# A minibinder against a Parcubacteria TatD family hydrolase

The starting design was a 68-residue minibinder that set one strand and two helices against a TatD family hydrolase from the Parcubacteria group. Every structure and binding outcome here was computed, and none was measured.

Target sequence: MFIDSHCHLPHGKYTKTTEQLIQDALSAGVTNIIAIGTSVKENESAIKTADSFGGVYCSVGIHVDEDRDKTTESLFEMQIQLAIENNLSVIIHNRNGDDTVVRLLKQYVPQGLRAIAHSFSQSWEYAQQLLSLGAYLSFSGMITYKGRKNIAEIIQKMPLDRMLIETDAPYLPPEGFRGQPNEPKNVVAVAQKIAEVRVDTLEHIALQTYENTKTIFAVH

Starting binder: MSRIEIHFGLRPPRRNRRARRRLIRTLAIYIAILREMLERATSPRTRELIREFAESLELLRRTAERGQ

Folding the sequences together gives this model.
Amino acid sequence: MFIDSHCHLPHGKYTKTTEQLIQDALSAGVTNIIAIGTSVKENESAIKTADSFGGVYCSVGIHVDEDRDKTTESLFEMQIQLAIENNLSVIIHNRNGDDTVVRLLKQYVPQGLRAIAHSFSQSWEYAQQLLSLGAYLSFSGMITYKGRKNIAEIIQKMPLDRMLIETDAPYLPPEGFRGQPNEPKNVVAVAQKIAEVRVDTLEHIALQTYENTKTIFAVH
Amino acid sequence: MSRIEIHFGLRPPRRNRRARRRLIRTLAIYIAILREMLERATSPRTRELIREFAESLELLRRTAERGQ
Repeated sequence: MFIDSHCHLPHGKYTKTTEQLIQDALSAGVTNIIAIGTSVKENESAIKTADSFGGVYCSVGIHVDEDRDKTTESLFEMQIQLAIENNLSVIIHNRNGDDTVVRLLKQYVPQGLRAIAHSFSQSWEYAQQLLSLGAYLSFSGMITYKGRKNIAEIIQKMPLDRMLIETDAPYLPPEGFRGQPNEPKNVVAVAQKIAEVRVDTLEHIALQTYENTKTIFAVH
Repeated sequence: MSRIEIHFGLRPPRRNRRARRRLIRTLAIYIAILREMLERATSPRTRELIREFAESLELLRRTAERGQ
């Protein structure tokens, strides 16, 4: 069993219907999908999709750039506080790998924050900081691309019980699937790459990442 | 750019009425704060962000109130 921990569903880039995407994922052994919203429209669509299809969960939020100004920082921290108060996890997309995320984790993890670093592609040093603060790291089809030796080393070294897998569909199709919009079924290719890099079985990677996702998203 | 997305799982909350009620109450508090911030905000971009966040929390609150 596999779970795609991060995809945008529905989305205008797909050439398949939402039903077909979910059915094709199920046929490939992907039994669960976390649908992500980052705007009012996306949040509404993600909620409706999770409500309409068994095995689909949703995550809602607003894309707010931390550190732009006082207002955006306040909205960022308000989402953190809301999650803590309700025993929910947060998904963090940090493109630059700056100290802001580390500072926030140091402040809020003691208060109960549980965090996921979405589509991780930063340094091992940065990975170590996040892991020491209890974060989960999630890997996308980007890990299958050529020239990603740094990420392969991180995948080898990190504890498996903090690892998640995702597609970020419709974006970032794995190496063998470029030329088409990505889709949740392709998370299997991400798991296959991780198994190769760690010299482990696909079954073990699938099981552990599935259980990790159920734990951090508090689903069963 | 960094962003945070709050995971709201629609499946688990239906078995935990206390967690659902707490979420609804918490959302109502934050929505009220955001509307007050909106009254004071002057930048068009800032006003849009506050409005969008408040609307997202309203959607989540209504979904939780429907009870799965």

The binder strand paired with the backbone of target Cys58, Val60, Ser89, Ile91 and His93. Helix 1 lay on target Met78, Leu82, Glu85 and Asn86, while helix 2 reached from target Thr71 to Val40, Asn43 and Ile47. Below, residues belong to the binder unless marked as the target's, and each candidate was built on the incumbent, the best design so far.

## Candidate 1

The p.Met1Asp + p.Pro12Met + p.Thr26Lys change seemed to hurt predicted binding and was dropped. Loop residue Met12 gained packing on target Ala50, but Asp1 made no steady contact, and Lys26 in helix 1 lost threonine's packing on target Leu82. A long, charged side chain may fit poorly there.

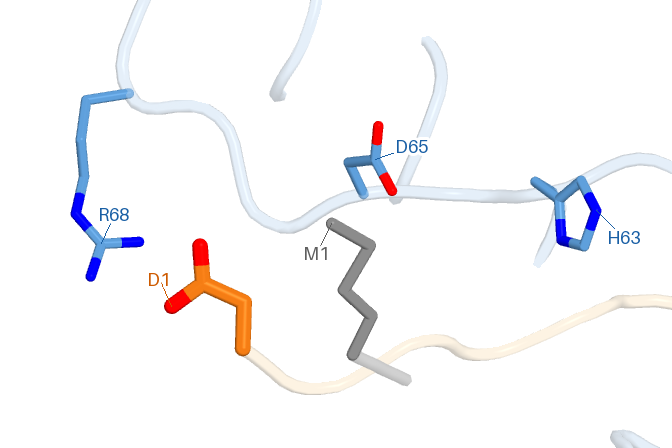
p.Met1Asp near target His63, Asp65 and Arg68, with the old side chain gray, the new one orange and target residues blue. The close-ups each come from a single predicted structure, whose polar contacts are dashed; some don't hold up in repeat predictions, and the text doesn't count them.

## Candidate 2

The predicted outcome of p.Thr26Ser + p.Leu57Phe was a more stable complex, and this became the incumbent. Ser26 traded packing on target Leu82 for hydrogen bonds to target Glu85 and Asn86. In helix 2, Phe57 kept target Leu82 and added target Met78. Either the small hydroxyl among polar groups or the broader ring on a nonpolar patch could explain the gain.

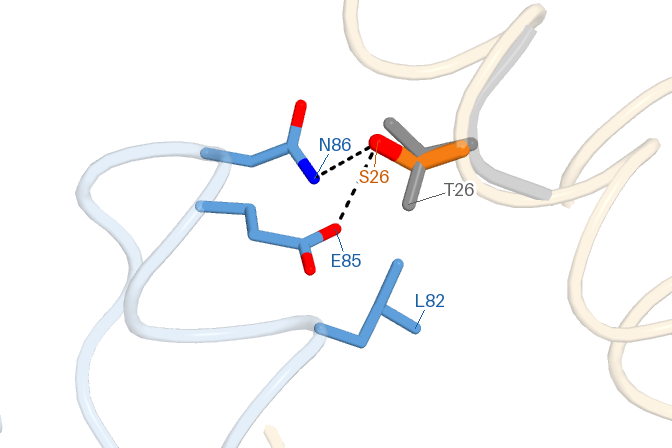
p.Thr26Ser with target Leu82, Glu85 and Asn86.

## Candidate 3

p.Arg3Ser + p.Glu5Arg + p.Leu23Arg greatly weakened predicted binding. Strand positions 3 and 5 lost their pairing with target His93 and Ile91, and position 23 in helix 1 lost its backbone hydrogen bond to target Asn86. Loosening strand and helix together probably explains the large drop.

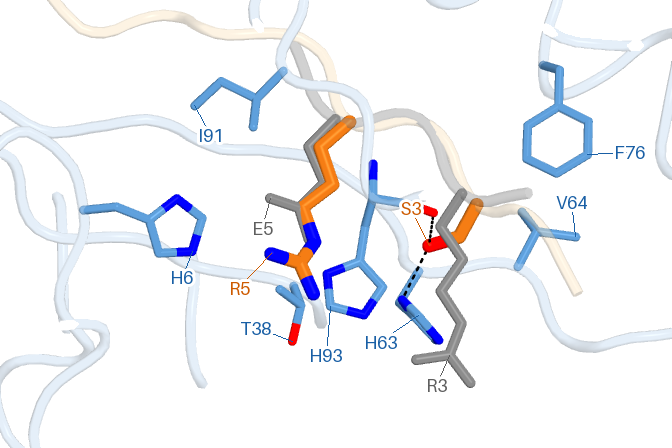
p.Arg3Ser + p.Glu5Arg with target His63, Ile91 and His93.

## Candidate 4

p.His7Asp + p.Phe53Leu + p.Ser56Leu likely left modelled complex formation unaffected, so the incumbent stayed. Asp7 hydrogen-bonded to target Ser59 and Ser89 but lost backbone pairing. In helix 2, Leu53 let go of target Val64, while Leu56 exchanged a hydrogen bond to target Asn43 for wider packing. Gains and losses may have cancelled.

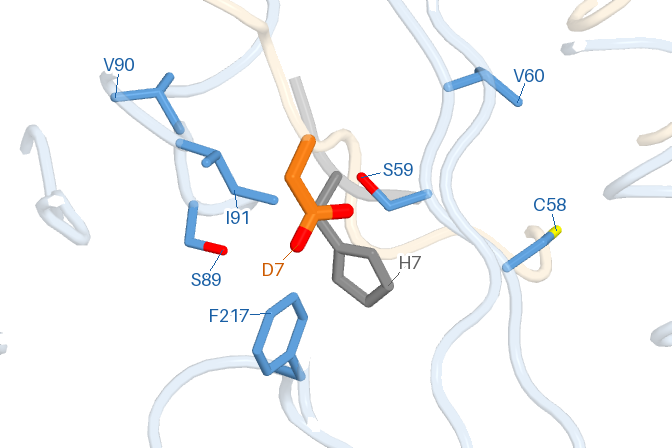
p.His7Asp with target Ser59, Ser89 and Phe217.

## Candidate 5

With p.His7Thr + p.Leu59Arg engineered in, the binder was predicted to be a looser partner. Thr7 preserved histidine's contacts. Arg59 in helix 2 formed a salt bridge with target Glu44 but left target Asn43 and Ile47, suggesting that the charge pair did not repay leucine's packing.

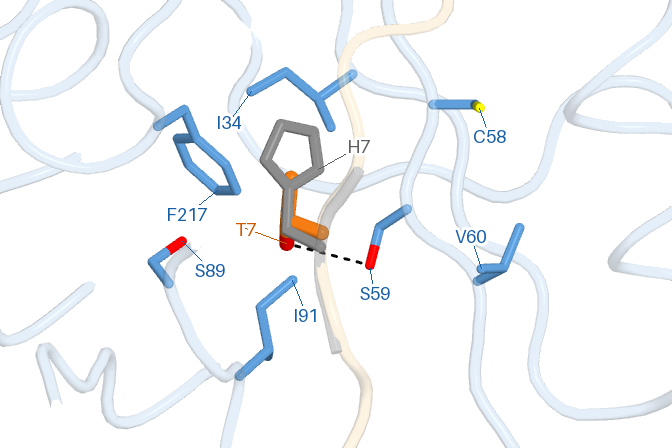
p.His7Thr with target Ser59, Ser89 and Phe217.

## Candidate 6

The p.Glu5Arg + p.Arg11Pro change seemed to do nothing to predicted binding. Arg5 lost pairing with target Ile91 but hydrogen-bonded to target His63, perhaps compensating. Loop residue Arg11 had only grazed target Tyr57, leaving proline little to disrupt.

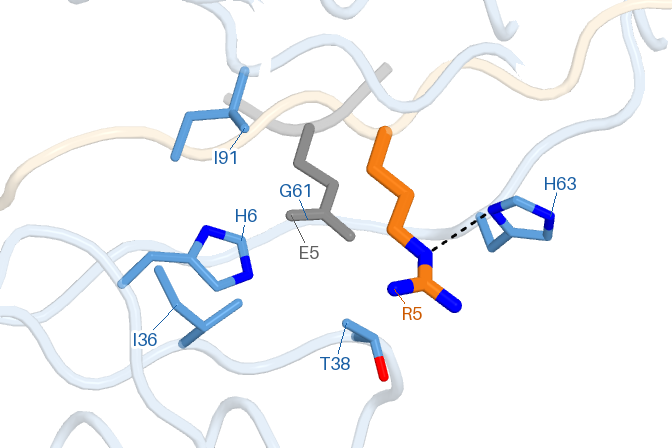
p.Glu5Arg with target Thr38, His63 and Ile91.

## Candidate 7

The computed outcome of p.Ser56Leu + p.Thr63His was an about equally stable complex. Leu56 spread onto target Val60 and Gly61 at the cost of serine's hydrogen bond. His63, further along helix 2, kept target Ile47 and bonded to target Asp51, without net benefit.

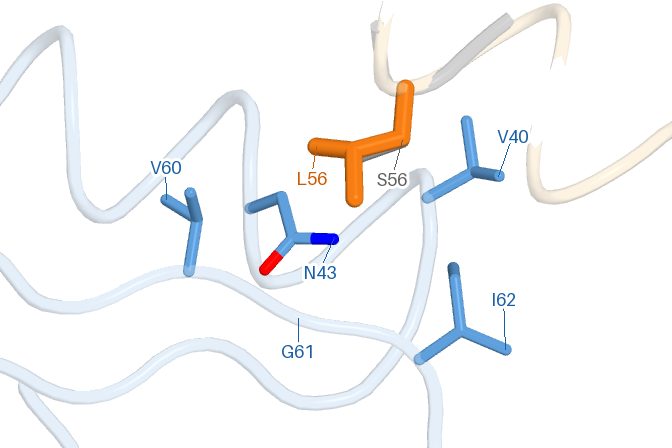
p.Ser56Leu with target Asn43, Val60, Gly61 and Ile62.

## Candidate 8

p.Arg3Ala + p.Ile4Val left predicted binding essentially unchanged. Ala3 kept pairing with target His93, shedding both a hydrogen bond to target His63 and a like charge near target Arg95. The shorter Val4 lost target Phe76 and Ile80 but gained a backbone bond to target Gln79. Backbone contacts may have mattered more here than bulk.

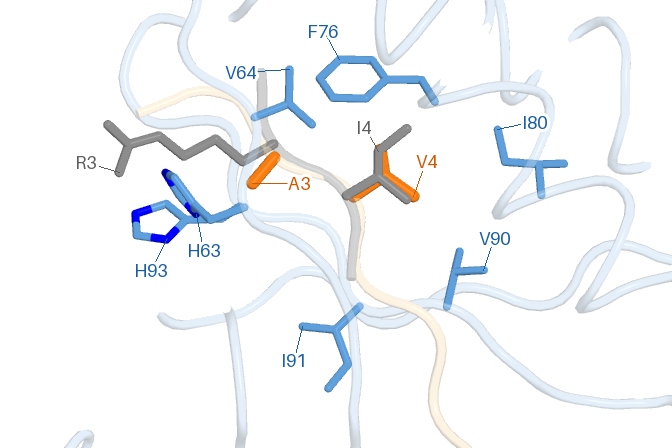
p.Arg3Ala + p.Ile4Val with target His63, Phe76, Val90 and His93.

## Candidate 9

p.Met1Asp + p.Leu49Asp likely made no difference to modelled complex formation. Position 1 lost packing on target Glu66, and Asp49 in helix 2 only brushed target Val64 and Leu75, where leucine had packed. These contacts apparently contributed little.

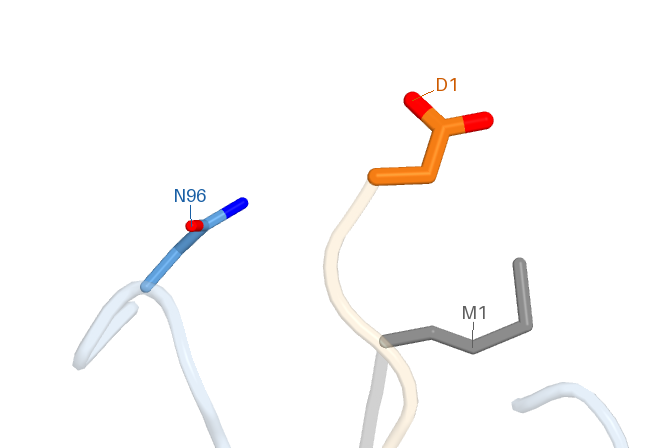
p.Met1Asp near target Asn96, with the old binder laid onto the new pose.

## Candidate 10

With p.Phe8Leu + p.Thr46His built in, the binder was predicted to be a tighter partner, and it became the incumbent. Phe8 had rested on target Val60, Leu82 and Leu88; Leu8 made backbone bonds to target Ser59 and Val60 and packed against target Gln79 and Leu82. The strand's pairing shifted by two residues, so that Glu5, His7 and Gly9 now partnered target His93, Ile91 and Ser89.

In helix 2, His46 kept target Thr71 and added a hydrogen bond to target Asp69, while Arg45 gained a salt bridge with target Asp67. The smaller leucine may have permitted the new register, but neither substitution was tested alone.

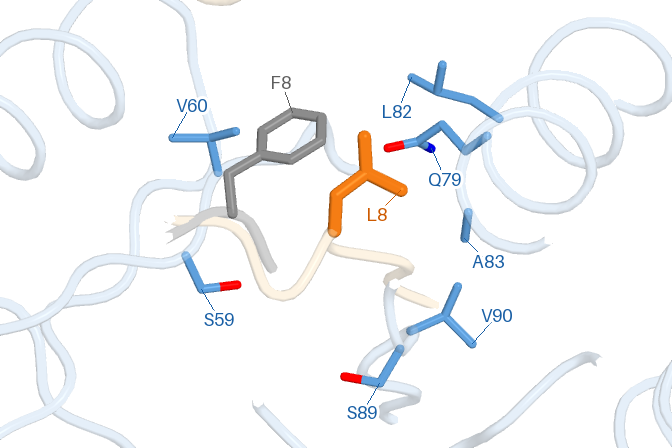
p.Phe8Leu with target Ser59, Val60, Gln79 and Leu82, the old binder laid onto the new pose.

## Candidate 11

The p.Arg3Ser + p.His7Gln + p.Arg11Pro change seemed neutral for predicted binding. Removing the arginines cost salt bridges with target Asp65 and Asp51, which were apparently dispensable. Gln7 lost target Thr38 but maintained pairing with target Ile91.

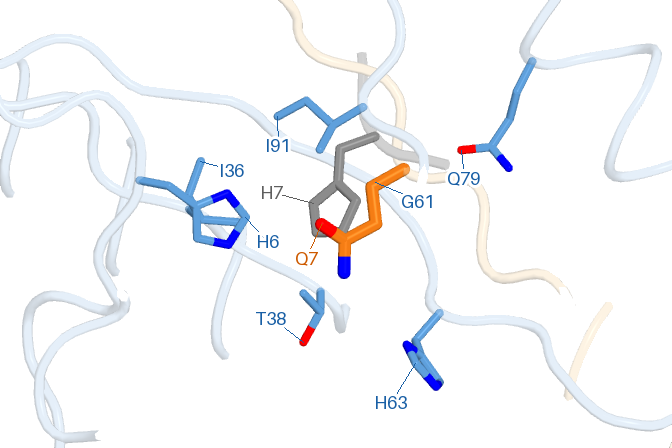
p.His7Gln with target Thr38 and Ile91.

## Candidate 12

The predicted outcome of p.His7Glu + p.Arg22Ile was a less stable complex. Glu7 paired with target Ser89 instead of target Ile91, as in the earlier register, and Arg45 lost its salt bridge. Position 22 in helix 1 only skimmed the target either way, so strand slippage is the likelier cause.

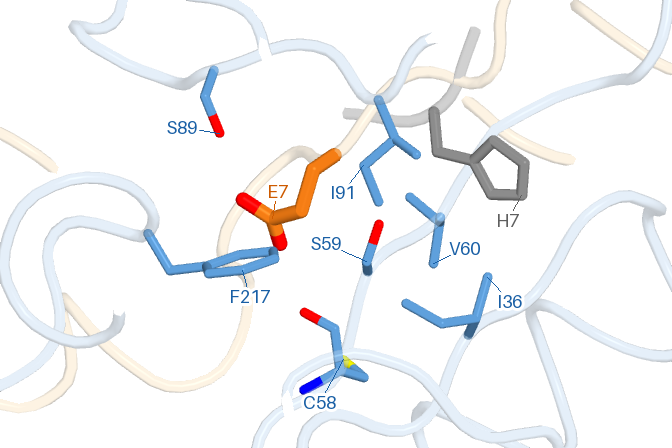
p.His7Glu with target Ser59, Ser89, Ile91 and Phe217.

## Candidate 13

p.Ser26Leu + p.Leu34Ile + p.His46Lys sharply weakened computed binding. Leu26 packed on target Leu82 and Glu85 but could not replace serine's hydrogen bonds, and Leu23 and Tyr30 lost theirs to target Asn86 and Glu85. Ile34 added target Leu75, and Lys46 formed a salt bridge with target Asp69. Losing helix 1's polar network probably outweighed those gains.

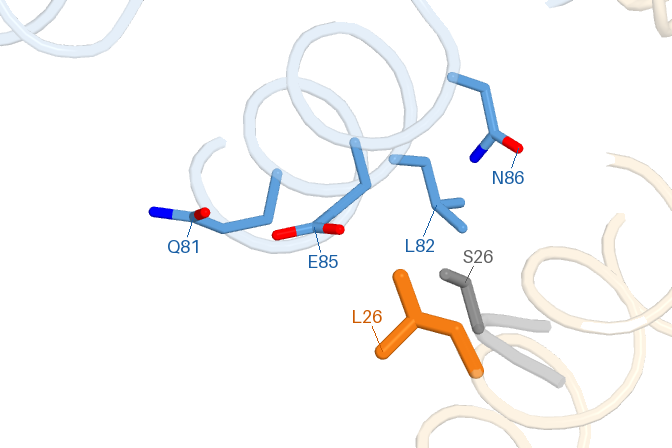
p.Ser26Leu with target Leu82, Glu85 and Asn86.

## Candidate 14

p.His7Asp + p.Gly9Ala likely left predicted complex formation unaffected. Both positions kept their pairing, with target Ile91 and Ser89 respectively. Alanine's methyl added packing on target Ile91 and Phe217, apparently too little to matter.

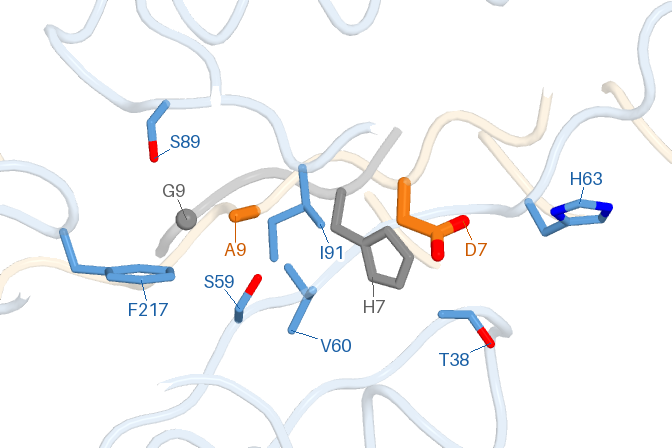
p.His7Asp + p.Gly9Ala with target Thr38, Ser89, Ile91 and Phe217.

## Candidate 15

Carrying p.Met1Lys + p.Ser2Arg + p.Ser56Leu, the binder was expected to be much the same partner. Position 1 stayed marginal, and Arg2 lost hydrogen bonds to target Glu66 and Asn94, suggesting a forgiving N-terminus. Leu56 again traded a hydrogen bond for packing.

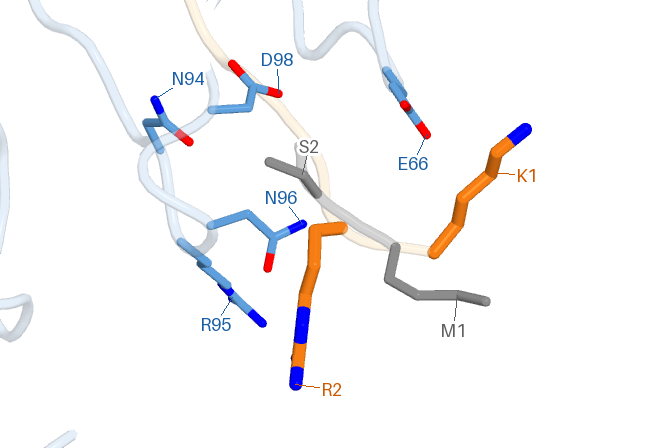
p.Met1Lys + p.Ser2Arg with target Glu66, Asn94 and Asn96.

## Candidate 16

The p.Ile6Trp + p.Ser26Phe change seemed to hurt modelled binding. On the strand, Trp6 lost target Gln79 but reached target Ile80, Ile92 and Leu104. Phe26 leaned on target Glu85 without serine's hydrogen bonds. That loss echoes candidate 13, although tryptophan's bulk may also have contributed.

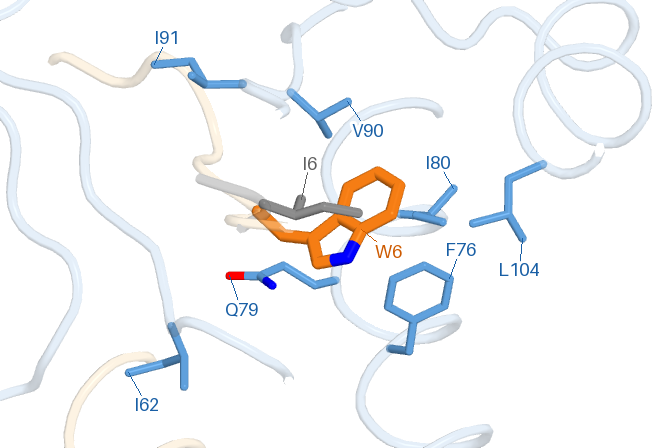
p.Ile6Trp with target Phe76, Ile80, Val90 and Leu104.

## Candidate 17

The computed outcome of p.Glu5Arg + p.His46Asn was essentially unchanged stability. Arg5 gave up pairing with target His93 and hydrogen-bonded to target His63. Asn46 reproduced histidine's contacts with target Asp69 and Thr71, as another hydrogen-bond donor plausibly would.

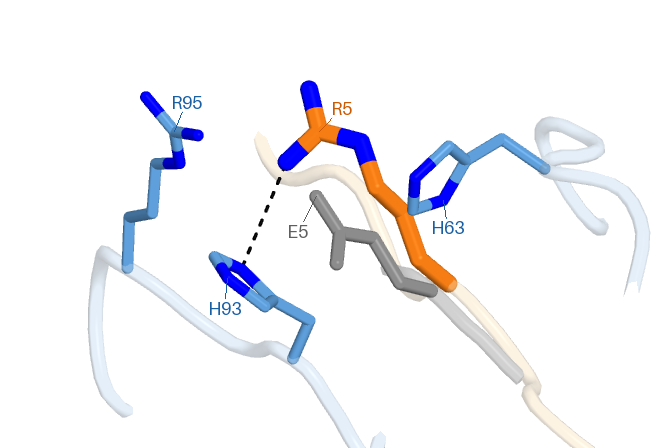
p.Glu5Arg with target His63, His93 and Arg95.

## Candidate 18

p.Arg3Ser + p.Phe53Leu + p.Ala64Thr strengthened predicted binding and was kept. Ser3 replaced a salt bridge to target Asp65 with backbone pairing and a further hydrogen bond to target Arg95, which a small neutral residue may approach more easily. Leu53 lost target Val64, Thr64 made no steady contact, and Leu10 gained target Ile34 and Phe217. Ser3 and Leu53 had each appeared earlier without a gain, so credit remains unassigned.

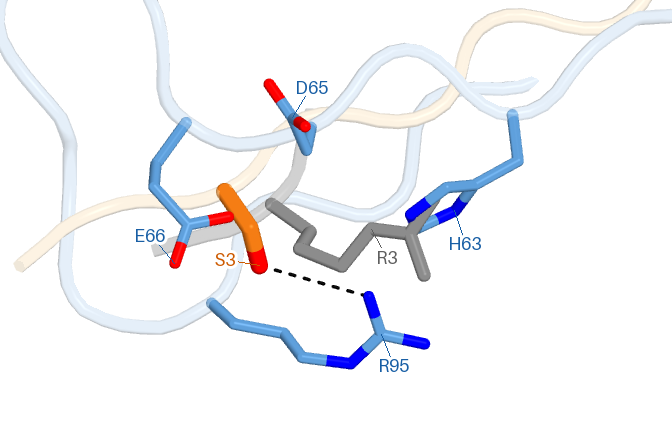
p.Arg3Ser with target Asp65 and Arg95.

## The final design and what the target wants

Candidate 18 was the overall best, with a confident modelled interface and far better predicted binding than the start. It carried p.Arg3Ser + p.Phe8Leu + p.Thr26Ser + p.Thr46His + p.Phe53Leu + p.Leu57Phe + p.Ala64Thr.

Final binder: MSSIEIHLGLRPPRRNRRARRRLIRSLAIYIAILREMLERATSPRHRELIRELAESFELLRRTTERGQ

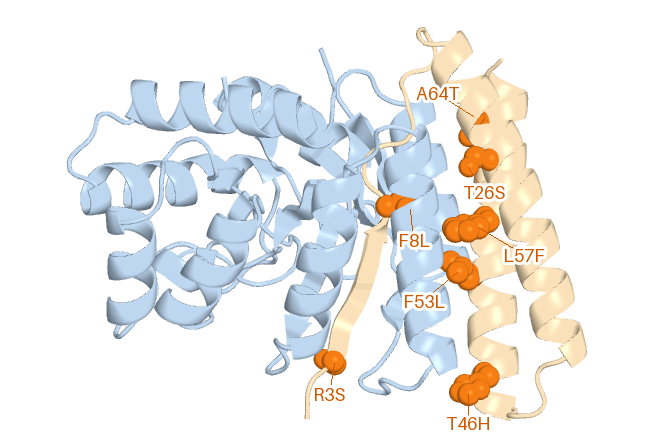
The final complex, with the target pale blue, the binder pale orange and side chains that differ from the start as orange spheres.

The predictions favor a strand whose positions 3, 5, 7 and 9 pair with target Arg95, His93, Ile91 and Ser89, with aliphatic residues at 4, 6 and 8 against target Phe76, Gln79 and Leu82. On the helices, they favor a small hydroxyl at 26, alongside Leu23 and Tyr30, for target Glu85 and Asn86. They also favor a hydrogen-bond donor such as histidine or asparagine at 46 for target Asp69, and hydrophobic side chains at 53, 57 and 59.

Because substitutions always came in groups, the cautions are inferences: avoid large residues at 26, arginine at 23 or 59, and changes that return the strand to its earlier register. Extra packing at 9 or 56 brought no predicted gain.